Fitting an antibody to a helical face of a RelE/ParE toxin

A surface that mixes oily side chains with acids and amides poses a double problem: a binder must cover the nonpolar patches without leaving polar groups buried and unpaired. The largely helical site on this bacterial RelE/ParE family toxin, from a type II toxin-antitoxin system, is such a surface. All structures and shifts in binding described here come from computation, not experiment.

The toxin sequence: MKLVIVPPALAELQDAADHYALQGGIKLGADFVAEFERVANLLLTIPQLGSPAHGARRYFMSKFPYCVIYQVIPDEVRILAVAHQRRRPGYWRGRNTKI

The starting antibody Fv: VH: QVQLPESGPRLVKPSETLSLTCSVSGEKIDPVLESFTWIRQHPGKGLEWIGNIKRYEDTNYSPSLKTRLTISIDTSKNQFYLRLNSATAADTAVYYCARAEVIFLPGGGNNYEMDVWGQGTTVTVSS VL: DIVMTQSPLSLPVTPGEPASISCRSSQSLLNSNGNTYLDWYLQKPGQSPQLLIYLVSNRFSGVPDRFSGSGSGTYFTLKISRVEAEDVGVYYCMQSLQTPRTFGQGTKVEIK

A model of the two together, with the target as the first chain:
């Protein structure tokens, strides 16, 4: 089982971490990345942990107002979005692999 | 395809600073999940890990080189750098840069695999 | 520093025959997360090193299945089930458990 982050999701992760680094200093940006890594590792352990969301699954980050949108396919957890909770649900449609 | 050409002076005089650049092509540096590594290989010898850097300037240095060593990154130029002060003949080697993408592991403990290497650049420290 | 010791240092081989390289670490490479941080690299003549095996036994993308890794704790083995001419070069084990990362001395594999 491996983890794959699609390019739009990687850009969202980077933008969020940079936002926190500008707002609260470099450590806060690093804390955001560390929280994402914790969630990614958790989803590799328990891929079904998130709830269904618009053809994918969703798991809320505990320390930041973001969720991780992901898809489980054979041998892979695919991260489709790192989404602020105020973004319109389902904006990530079109990033998932149709099955 | 990601490529990591190394560049810098091929000859460095003793006591001077050895300075190398790794230029990244085929991707933008600094997804928050990559690290960049310098490795060297002395003539007729094996590989020696020098150090790495990732975003937010998190550096790790070989203890034997730490007092002379600086690794830095410039995301706007898509480059990362090696600076080794007070060069001696013992610093003569082929220098490689490498990229590592994180591999996420169940239960934590991420792994960074050096999956892309530069072609290497030879640096000679001699009078 | 964790010292990595390879054996043999030179391994002449005949194409089509198996080859085996061992690697020992001065301390366990097992992390508390249950993973063992031992990788294998190949440096072909005139080339940069390339990743073959990570975390003891995982083949990197594009690596032929004739390469296999095994081991635990402080003793590890890389096997080539049927050596091909393109497999010549110097093989290095590396630990990634702690800083500094350290390599073995290398095993030169060449056709006899």
């Amino acid at each position: 089982m491996k983890l794959v982050i699609v390019p739009p999701a990687l850009a969202e992760l980077q933008d969020a971490a940079d936002h926190y680094a500008l707002q609260g200093g470099i450590k806060l940006g690093a804390d955001f990345v560390a929280e994402f890594e914790r969630v990614a590792n958790l989803l590799l352990t328990i891929p079904q942990l998130g709830s269904p969301a618009h053809g994918a699954r969703r798991y809320f980050m505990s320390k930041f107002p973001y969720c991780v949108i992901y898809q489980v396919i054979p041998d892979e957890v695919r991260i489709l979005a790192v989404a602020h909770q105020r973004r319109r649900p389902g904006y990530w449609r079109g990033r998932n692999t149709k099955i | 395809q990601v490529q990591l050409p190394e560049s810098g002076p091929r000859l460095v005089k003793p006591s001077e600073t050895l300075s190398l650049t790794c230029s990244v092509s085929g991707e933008k540096i600094d997804p928050v999940l990559e690290s960049f590594t310098w490795i060297r290989q002395h003539p007729g010898k094996g590989l020696e890990w020098i150090g790495n850097i990732k975003r937010y300037e998190d550096t790790n240095y070989s203890p034997s080189l730490k007092t002379r060593l600086t690794i830095s990154i410039d995301t706007s130029k898509n480059q990362f750098y090696l600076r080794l002060n007070s060069a001696t003949a013992a610093d003569t080697a082929v220098y490689y840069c490498a990229r590592a993408e994180v591999i996420f592991l169940p239960g934590g403990g991420n792994n960074y695999e050096m999956d892309v290497w530069g072609q290497g650049t030879t640096v000679t420290v001699s009078s | 520093d964790i010292v990595m010791t390879q054996s043999p240092l030179s391994l002449p081989v005949t194409p089509g025959e198996p080859a085996s390289i061992s690697c020992r670490s001065s301390q366990s490479l097992l992390n508390s997360n249950g993973n063992t941080y031992l990788d294998w690299y190949l440096q072909k003549p005139g080339q940069s090193p390339q990743l073959l095996i990570y975390l003891v036994s995982n083949r990197f993308s594009g690596v032929p299945d004739r390469f296999s890794g095994s081991g635990s704790g402080t003793y590890f083995t890389l096997k080539i089930s049927r050596v091909e001419a393109e497999d010549v070069g110097v093989y290095y084990c590396m630990q990634s458990l702690q800083t500094p990362r350290t390599f073995g001395q290398g095993t030169k594999v060449e056709i006899k």

Residues are numbered sequentially along each chain, not by an antibody scheme. At the start, heavy-chain Val32 and Leu33 in CDR-H1 lie against the toxin's Leu13. In CDR-H2, Arg55 and Tyr56 meet the toxin's Asp18, while CDR-H3 reaches toxin residues from Glu37 to Thr45.

Round 1 combines heavy-chain p.Glu113Arg with light-chain p.Asn35Tyr, at positions with no lasting toxin contact. The modelled interaction gets stronger, and this becomes the current lead. Neither new residue holds the toxin, though heavy-chain Asp30 now rests against its Gln14. The benefit may be indirect and cannot be assigned to either change.

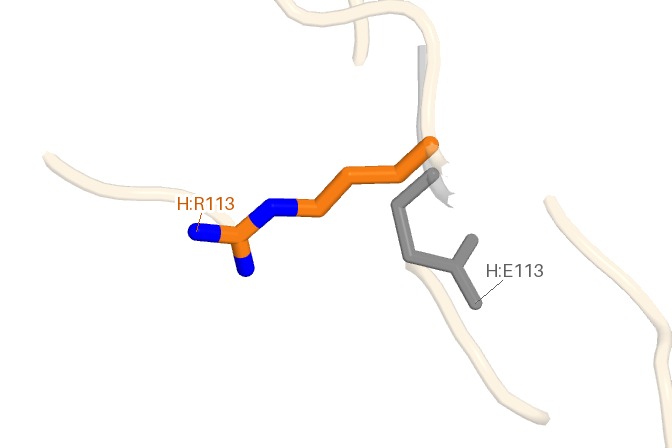
Heavy-chain p.Glu113Arg, with no toxin residue near enough to draw; close-ups show old side chains in gray, new ones in orange and toxin residues in blue. These views use one predicted model apiece and draw its polar contacts as dashes; some don't hold up in repeat predictions, and the text doesn't count them.

Round 2 makes heavy-chain p.Arg55Tyr/p.Pro106Thr/p.Tyr112Val. In the current lead, Arg55 has no stable partner, Pro106 grazes the toxin's Leu44 and Thr45, and Tyr112 grazes its Glu37. The variant scores far below the lead. No reliable binding arrangement emerges, and these sparse contacts do not explain why.

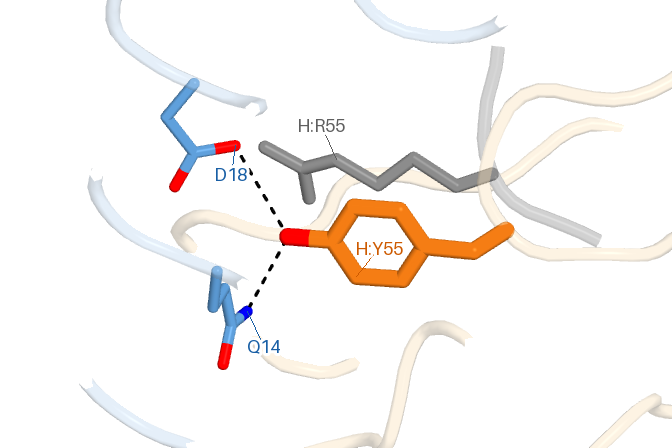
Heavy-chain p.Arg55Tyr with toxin Gln14 and Asp18.

In round 3, heavy-chain p.Asp30Ala removes a hydrogen bond to the toxin's Gln14. The modelled interaction is about the same, so the lead stays. Ala30 touches the toxin's Leu10 instead, perhaps trading an exposed polar bond for a small nonpolar contact of similar worth.

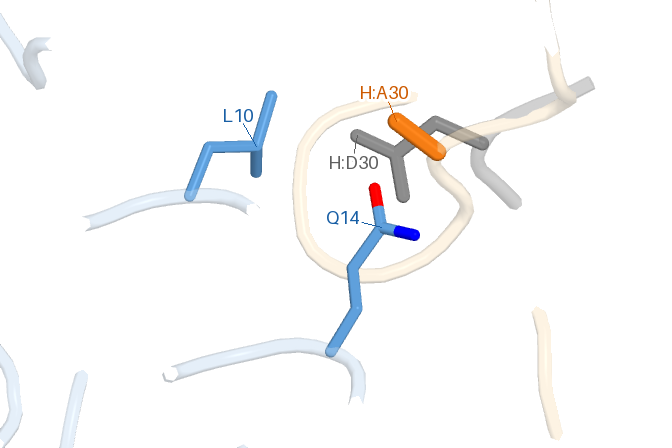
Heavy-chain p.Asp30Ala with toxin Leu10 and Gln14.

Round 4 tries heavy-chain p.Leu33Trp/p.Phe104Val/p.Gly107Pro. Leu33 lies against the toxin's Ile5 and Leu10, Phe104 covers its Leu3, Glu37 and Ala40, and the Gly107 backbone hydrogen-bonds to its Thr45. The modelled interaction gets much weaker, with no dependable placement. Tryptophan could crowd its site, valine could leave a gap, and proline lacks a backbone NH; any might contribute.

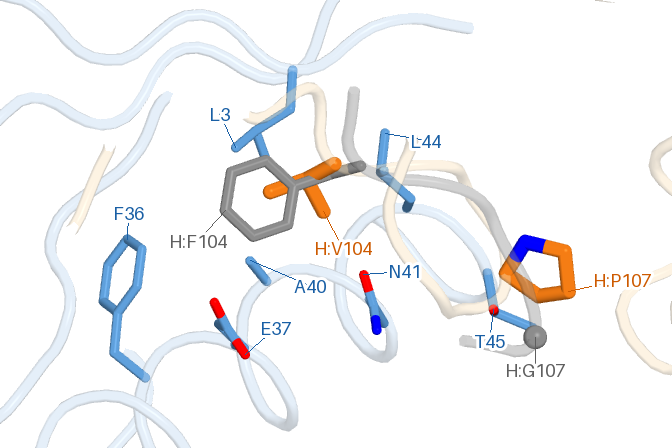
Heavy-chain p.Phe104Val/p.Gly107Pro laid onto the earlier pose, with toxin Leu3, Glu37, Ala40 and Thr45.

Round 5 lengthens an amide that has no persistent toxin contact, through heavy-chain p.Asn111Gln. This design scores above the current lead and replaces it. Gln111 also lacks a steady partner, and heavy-chain Asp30 stops resting against the toxin's Gln14, so the contacts leave the gain unexplained.

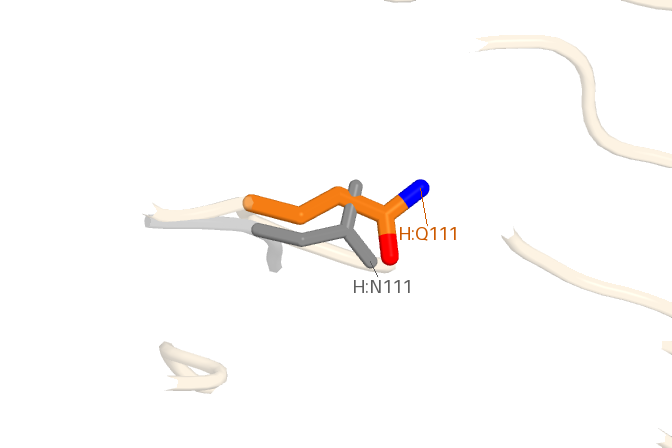
Heavy-chain p.Asn111Gln, with no toxin residue close enough to draw.

Round 6, heavy-chain p.Arg55Val, replaces an arginine that in this lead forms a salt bridge with the toxin's Asp18. A much weaker modelled interaction follows, and the complex cannot be placed with confidence. Valine has neither arginine's charge nor its reach, and both may matter.

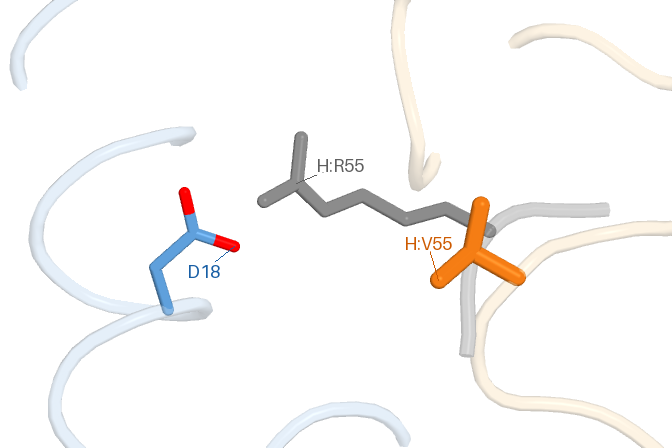
Heavy-chain p.Arg55Val laid onto the earlier pose, with toxin Asp18.

Heavy-chain p.Pro106Ile, in round 7, alters a residue that skims the toxin's Asn41, Leu44 and Thr45. The design scores below the current lead. Ile106 sits more fully against Leu44 and Thr45, but the hydrogen bond to Asn41 passes from heavy-chain Asn110 to the Gly109 backbone. A rearranged loop may cost more than the added packing returns.

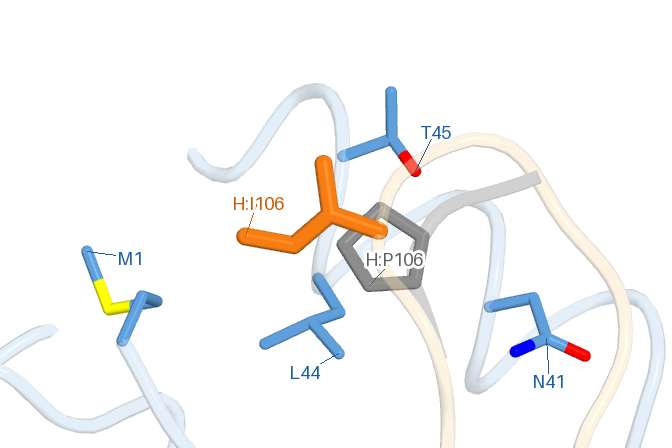
Heavy-chain p.Pro106Ile with toxin Asn41, Leu44 and Thr45.

Round 8 returns to the arginine paired with the toxin's Asp18, using heavy-chain p.Arg55Ala. The modelled interaction gets far weaker. Ala55 only brushes the toxin's Ala30, while heavy-chain Tyr56 gains contact with toxin Val33 and loses its hydrogen bond to the Ala17 backbone. The arginine probably helps position its neighbour as well as supplying charge.

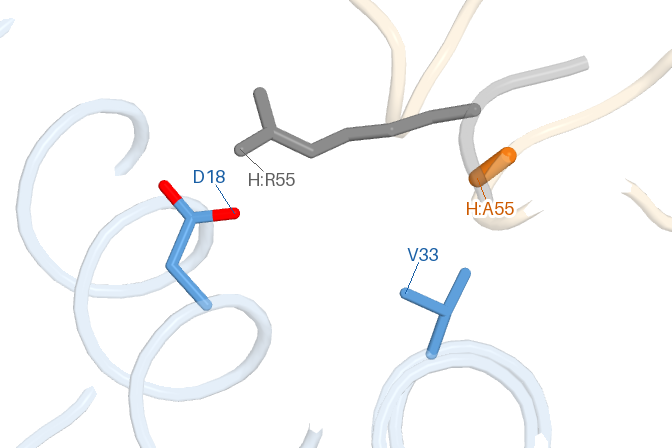
Heavy-chain p.Arg55Ala with toxin Asp18 and Val33.

Round 9 introduces heavy-chain p.Val32Ala/p.Leu33Tyr/p.Tyr56Arg. Val32 nestles among the toxin's Leu13, Gln14 and Val33, and Leu33 meets its Ile5. Tyr56 spreads over toxin Ala17, Ala21, Ile26, Gly29 and Ala30, hydrogen-bonding to Ala17 and Asp18. The result scores far below the current lead and has no trustworthy orientation. A flat ring plausibly suits that shelf of mostly small residues better than arginine, but the three changes cannot be separated.

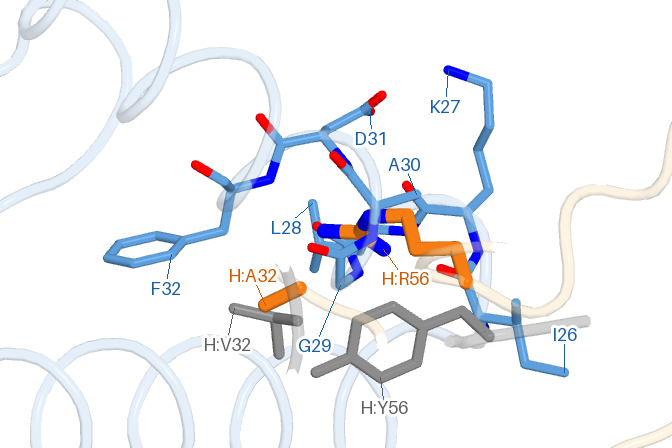
Heavy-chain p.Val32Ala/p.Tyr56Arg laid onto the earlier pose, with toxin Ile26, Gly29 and Ala30.

For round 10, heavy-chain p.Phe104Trp/p.Gly107Arg alters the ring over the toxin's Leu3, Glu37 and Ala40 and the glycine bonded to its Thr45. The modelled interaction gets weaker. Trp104 keeps those contacts and adds toxin Phe36, and Arg107 keeps the backbone bond. The contacts do not account for the loss, though extra bulk might strain the loop.

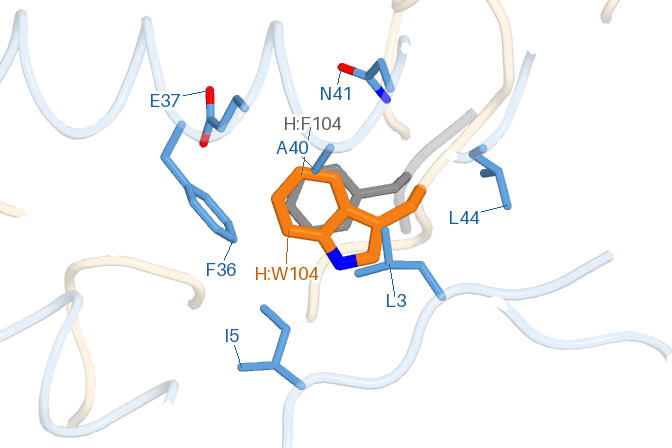
Heavy-chain p.Phe104Trp with toxin Leu3, Phe36, Glu37 and Ala40.

Round 11 brings heavy-chain p.Pro31Glu/p.Leu33Val/p.Gly108Leu. Pro31 has no regular partner, Leu33 touches the toxin's Ile5, and Gly108 just reaches its Asn41. The variant scores well below the current lead, with its position unresolved. Replacing proline and glycine could reshape both loops, although the shorter valine may share the blame.

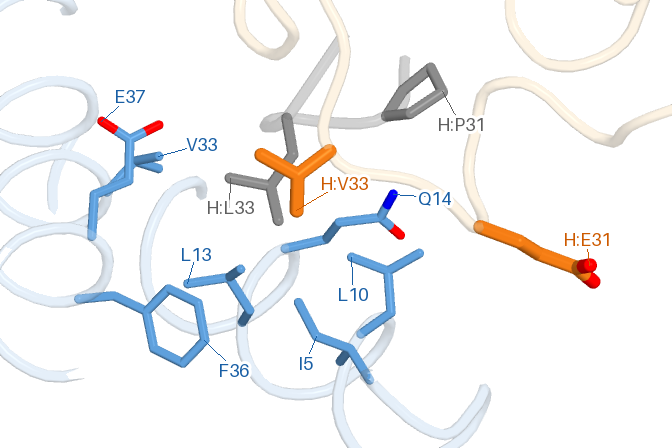
Heavy-chain p.Pro31Glu/p.Leu33Val with toxin Ile5, Leu10 and Leu13.

In round 12, heavy-chain p.Arg55Asn puts a neutral amide in place of the salt bridge to the toxin's Asp18. The modelled interaction gets much weaker, and no convincing complex forms. Polarity alone apparently cannot substitute for a long, charged side chain.

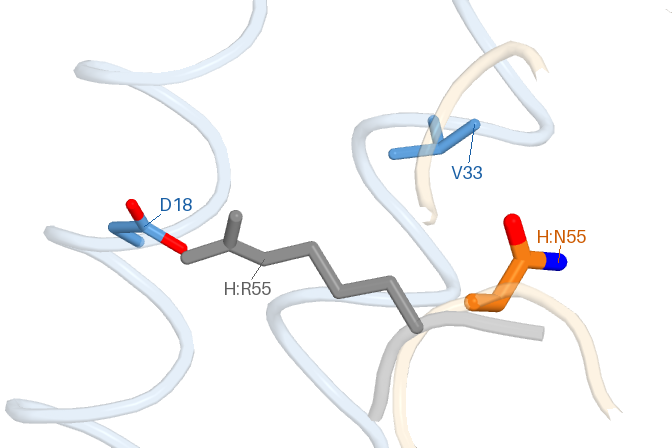
Heavy-chain p.Arg55Asn laid onto the earlier pose, with toxin Asp18 and Val33.

Round 13 is heavy-chain p.Asn110Tyr, at the residue that hydrogen-bonds to the toxin's Asn41. It scores far below the current lead, leaving the binding geometry uncertain. Two compact amides can pair closely, whereas tyrosine likely adds bulk and carries its hydroxyl too far out.

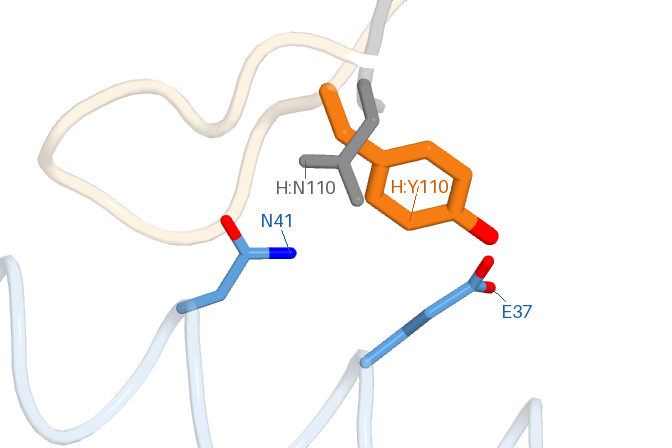
Heavy-chain p.Asn110Tyr with toxin Glu37 and Asn41.

Round 14 tests heavy-chain p.Val32Asn, where valine sits among the toxin's Leu13, Gln14 and Val33. The modelled interaction weakens sharply, and the antibody finds no reliable placement. Since the side chains are similar in size, the likely cost is burying an amide against mostly nonpolar neighbours.

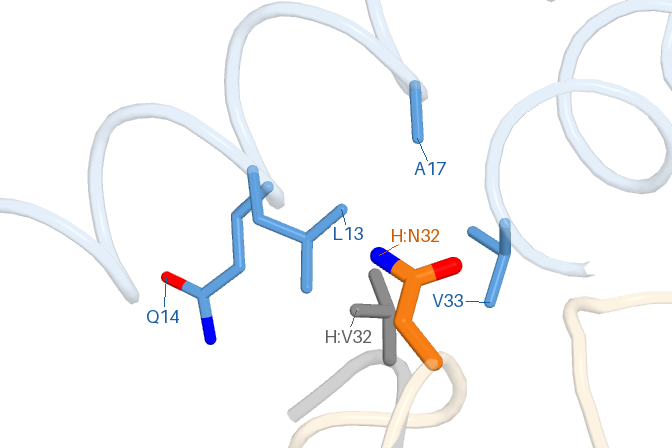
Heavy-chain p.Val32Asn with toxin Leu13, Gln14 and Val33.

Round 15 makes heavy-chain p.Leu33Val/p.Arg55Lys/p.Tyr112Phe. The old residues respectively touch the toxin's Ile5, pair with its Asp18 and hydrogen-bond to its Glu37. Together the changes score far below the current lead. Val33 meets toxin Leu10, Lys55 keeps the salt bridge, and heavy-chain Phe104 adds toxin Ile5 and Phe36, but Phe112, lacking a hydroxyl, loses Glu37. That lost bond is one candidate cause; keeping the Asp18 pairing is not enough.

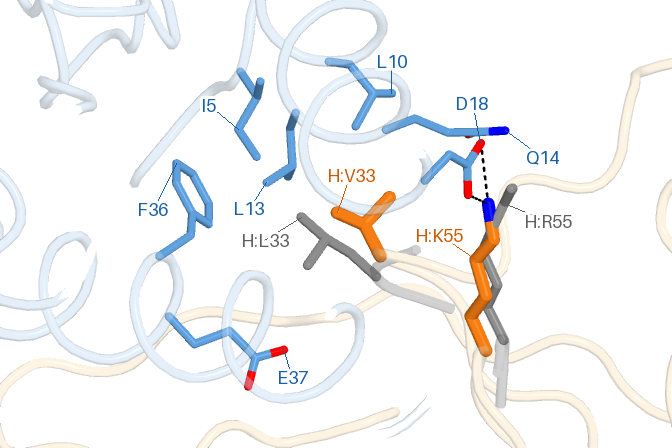
Heavy-chain p.Leu33Val/p.Arg55Lys with toxin Ile5, Leu10 and Asp18.

Round 16 makes heavy-chain p.Asp30Ile/p.Asp58Ile/p.Pro106Glu. Asp30 brushes the toxin's Gln14, Asp58 has no steady partner, and Pro106 skims its Asn41, Leu44 and Thr45. The modelled interaction gets stronger, and all three changes enter the current lead. Ile30 rests on toxin Leu10, Ile58 grazes Ala30, and Glu106 lies against Leu44. Heavy-chain Phe104 gains toxin Phe36, while Tyr56 swaps its bond to the Ala17 backbone for one to Gln14. Better coverage of nonpolar surface may explain the gain, though no single change can claim it.

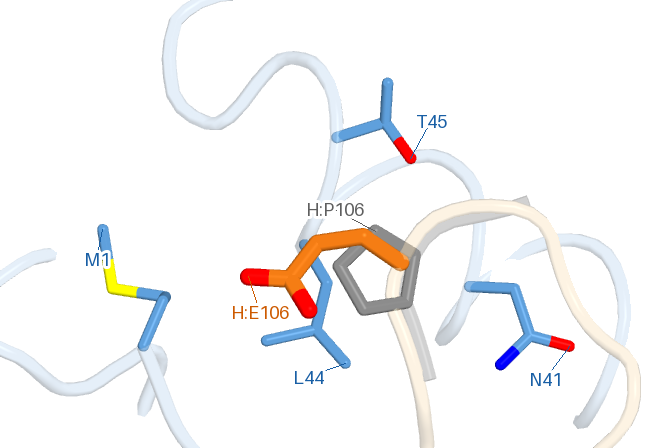
Heavy-chain p.Pro106Glu with toxin Asn41, Leu44 and Thr45.

Round 17, heavy-chain p.Ile30Leu, reshapes the side chain touching the toxin's Leu10. It scores about level with the current lead, which is kept. Leu30 leans on toxin Gln14 instead, and heavy-chain Arg55 loses contact with toxin Ala34. Position 30 seems tolerant, with two neighbours to choose from.

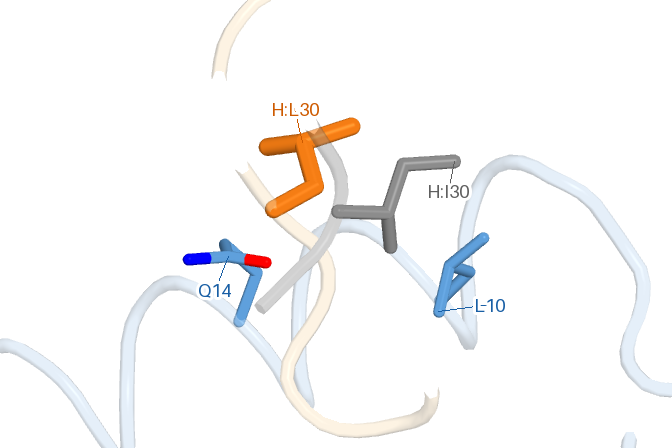
Heavy-chain p.Ile30Leu with toxin Leu10 and Gln14.

In round 18, heavy-chain p.Glu106Gly removes the side chain lying against the toxin's Leu44. The modelled interaction gets much weaker. The Gly106 backbone bonds to toxin Asn41 and heavy-chain Leu33 gains toxin Leu13, but heavy-chain Arg55, Tyr56 and Phe104 lose their respective contacts with Ala34, Gln14 and Phe36. Glycine may loosen the loop enough to shift the whole interface.

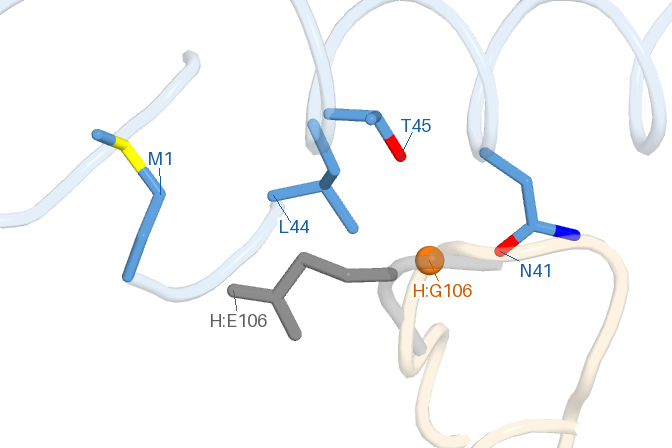
Heavy-chain p.Glu106Gly with toxin Asn41, Leu44 and Thr45.

The best design is the one from round 16, which scores far above the start and has a confidently predicted interface. It carries heavy-chain p.Asp30Ile/p.Asp58Ile/p.Pro106Glu/p.Asn111Gln/p.Glu113Arg and light-chain p.Asn35Tyr.

Its sequence: VH: QVQLPESGPRLVKPSETLSLTCSVSGEKIIPVLESFTWIRQHPGKGLEWIGNIKRYEITNYSPSLKTRLTISIDTSKNQFYLRLNSATAADTAVYYCARAEVIFLEGGGNQYRMDVWGQGTTVTVSS VL: DIVMTQSPLSLPVTPGEPASISCRSSQSLLNSNGYTYLDWYLQKPGQSPQLLIYLVSNRFSGVPDRFSGSGSGTYFTLKISRVEAEDVGVYYCMQSLQTPRTFGQGTKVEIK

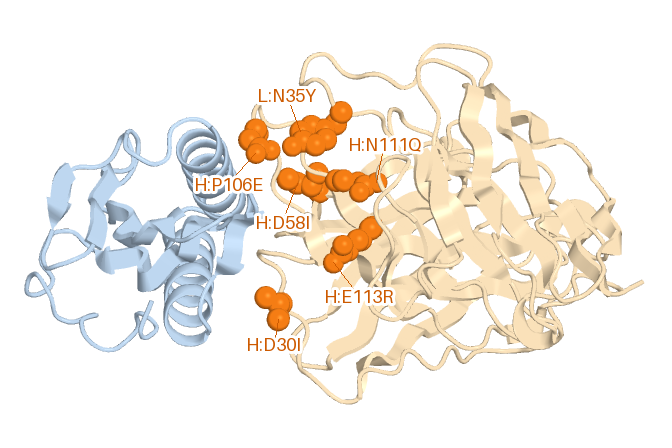
The whole final complex, with the toxin pale blue, the antibody pale orange and side chains that differ from the start as orange spheres.

For this toxin, the predictions favor a heavy chain that covers nonpolar patches and pairs the polar groups between them. In CDR-H1, they favor nonpolar Val32 against toxin Leu13 and Val33, with Leu33 and the more tolerant position 30 covering Leu10. In CDR-H2, they favor long, positive Arg55, which in the best design lies along toxin Val33 and Ala34 and pairs with Glu37 rather than Asp18. Beside it, the Tyr56 ring covers toxin Ala17, Ile26 and Gly29, and the residue hydrogen-bonds to Gln14 and Asp18.

In CDR-H3, the favored arrangement puts aromatic Phe104 over toxin Leu3, Phe36 and Ala40, and Glu106 against Leu44. Hydrogen bonds join the Gly107 backbone to toxin Thr45, compact Asn110 to Asn41, and Tyr112 to Glu37. Support for heavy-chain Leu33, Tyr56, Phe104, Gly107 and Tyr112 rests on contacts and combined changes only. Single changes argue against an amide at heavy-chain 32, short neutral residues at 55, isoleucine or glycine at 106, and a bulky ring at 110. Extra contacts alone do not ensure stronger predicted binding, and positions off the interface, such as heavy-chain 111, can still matter.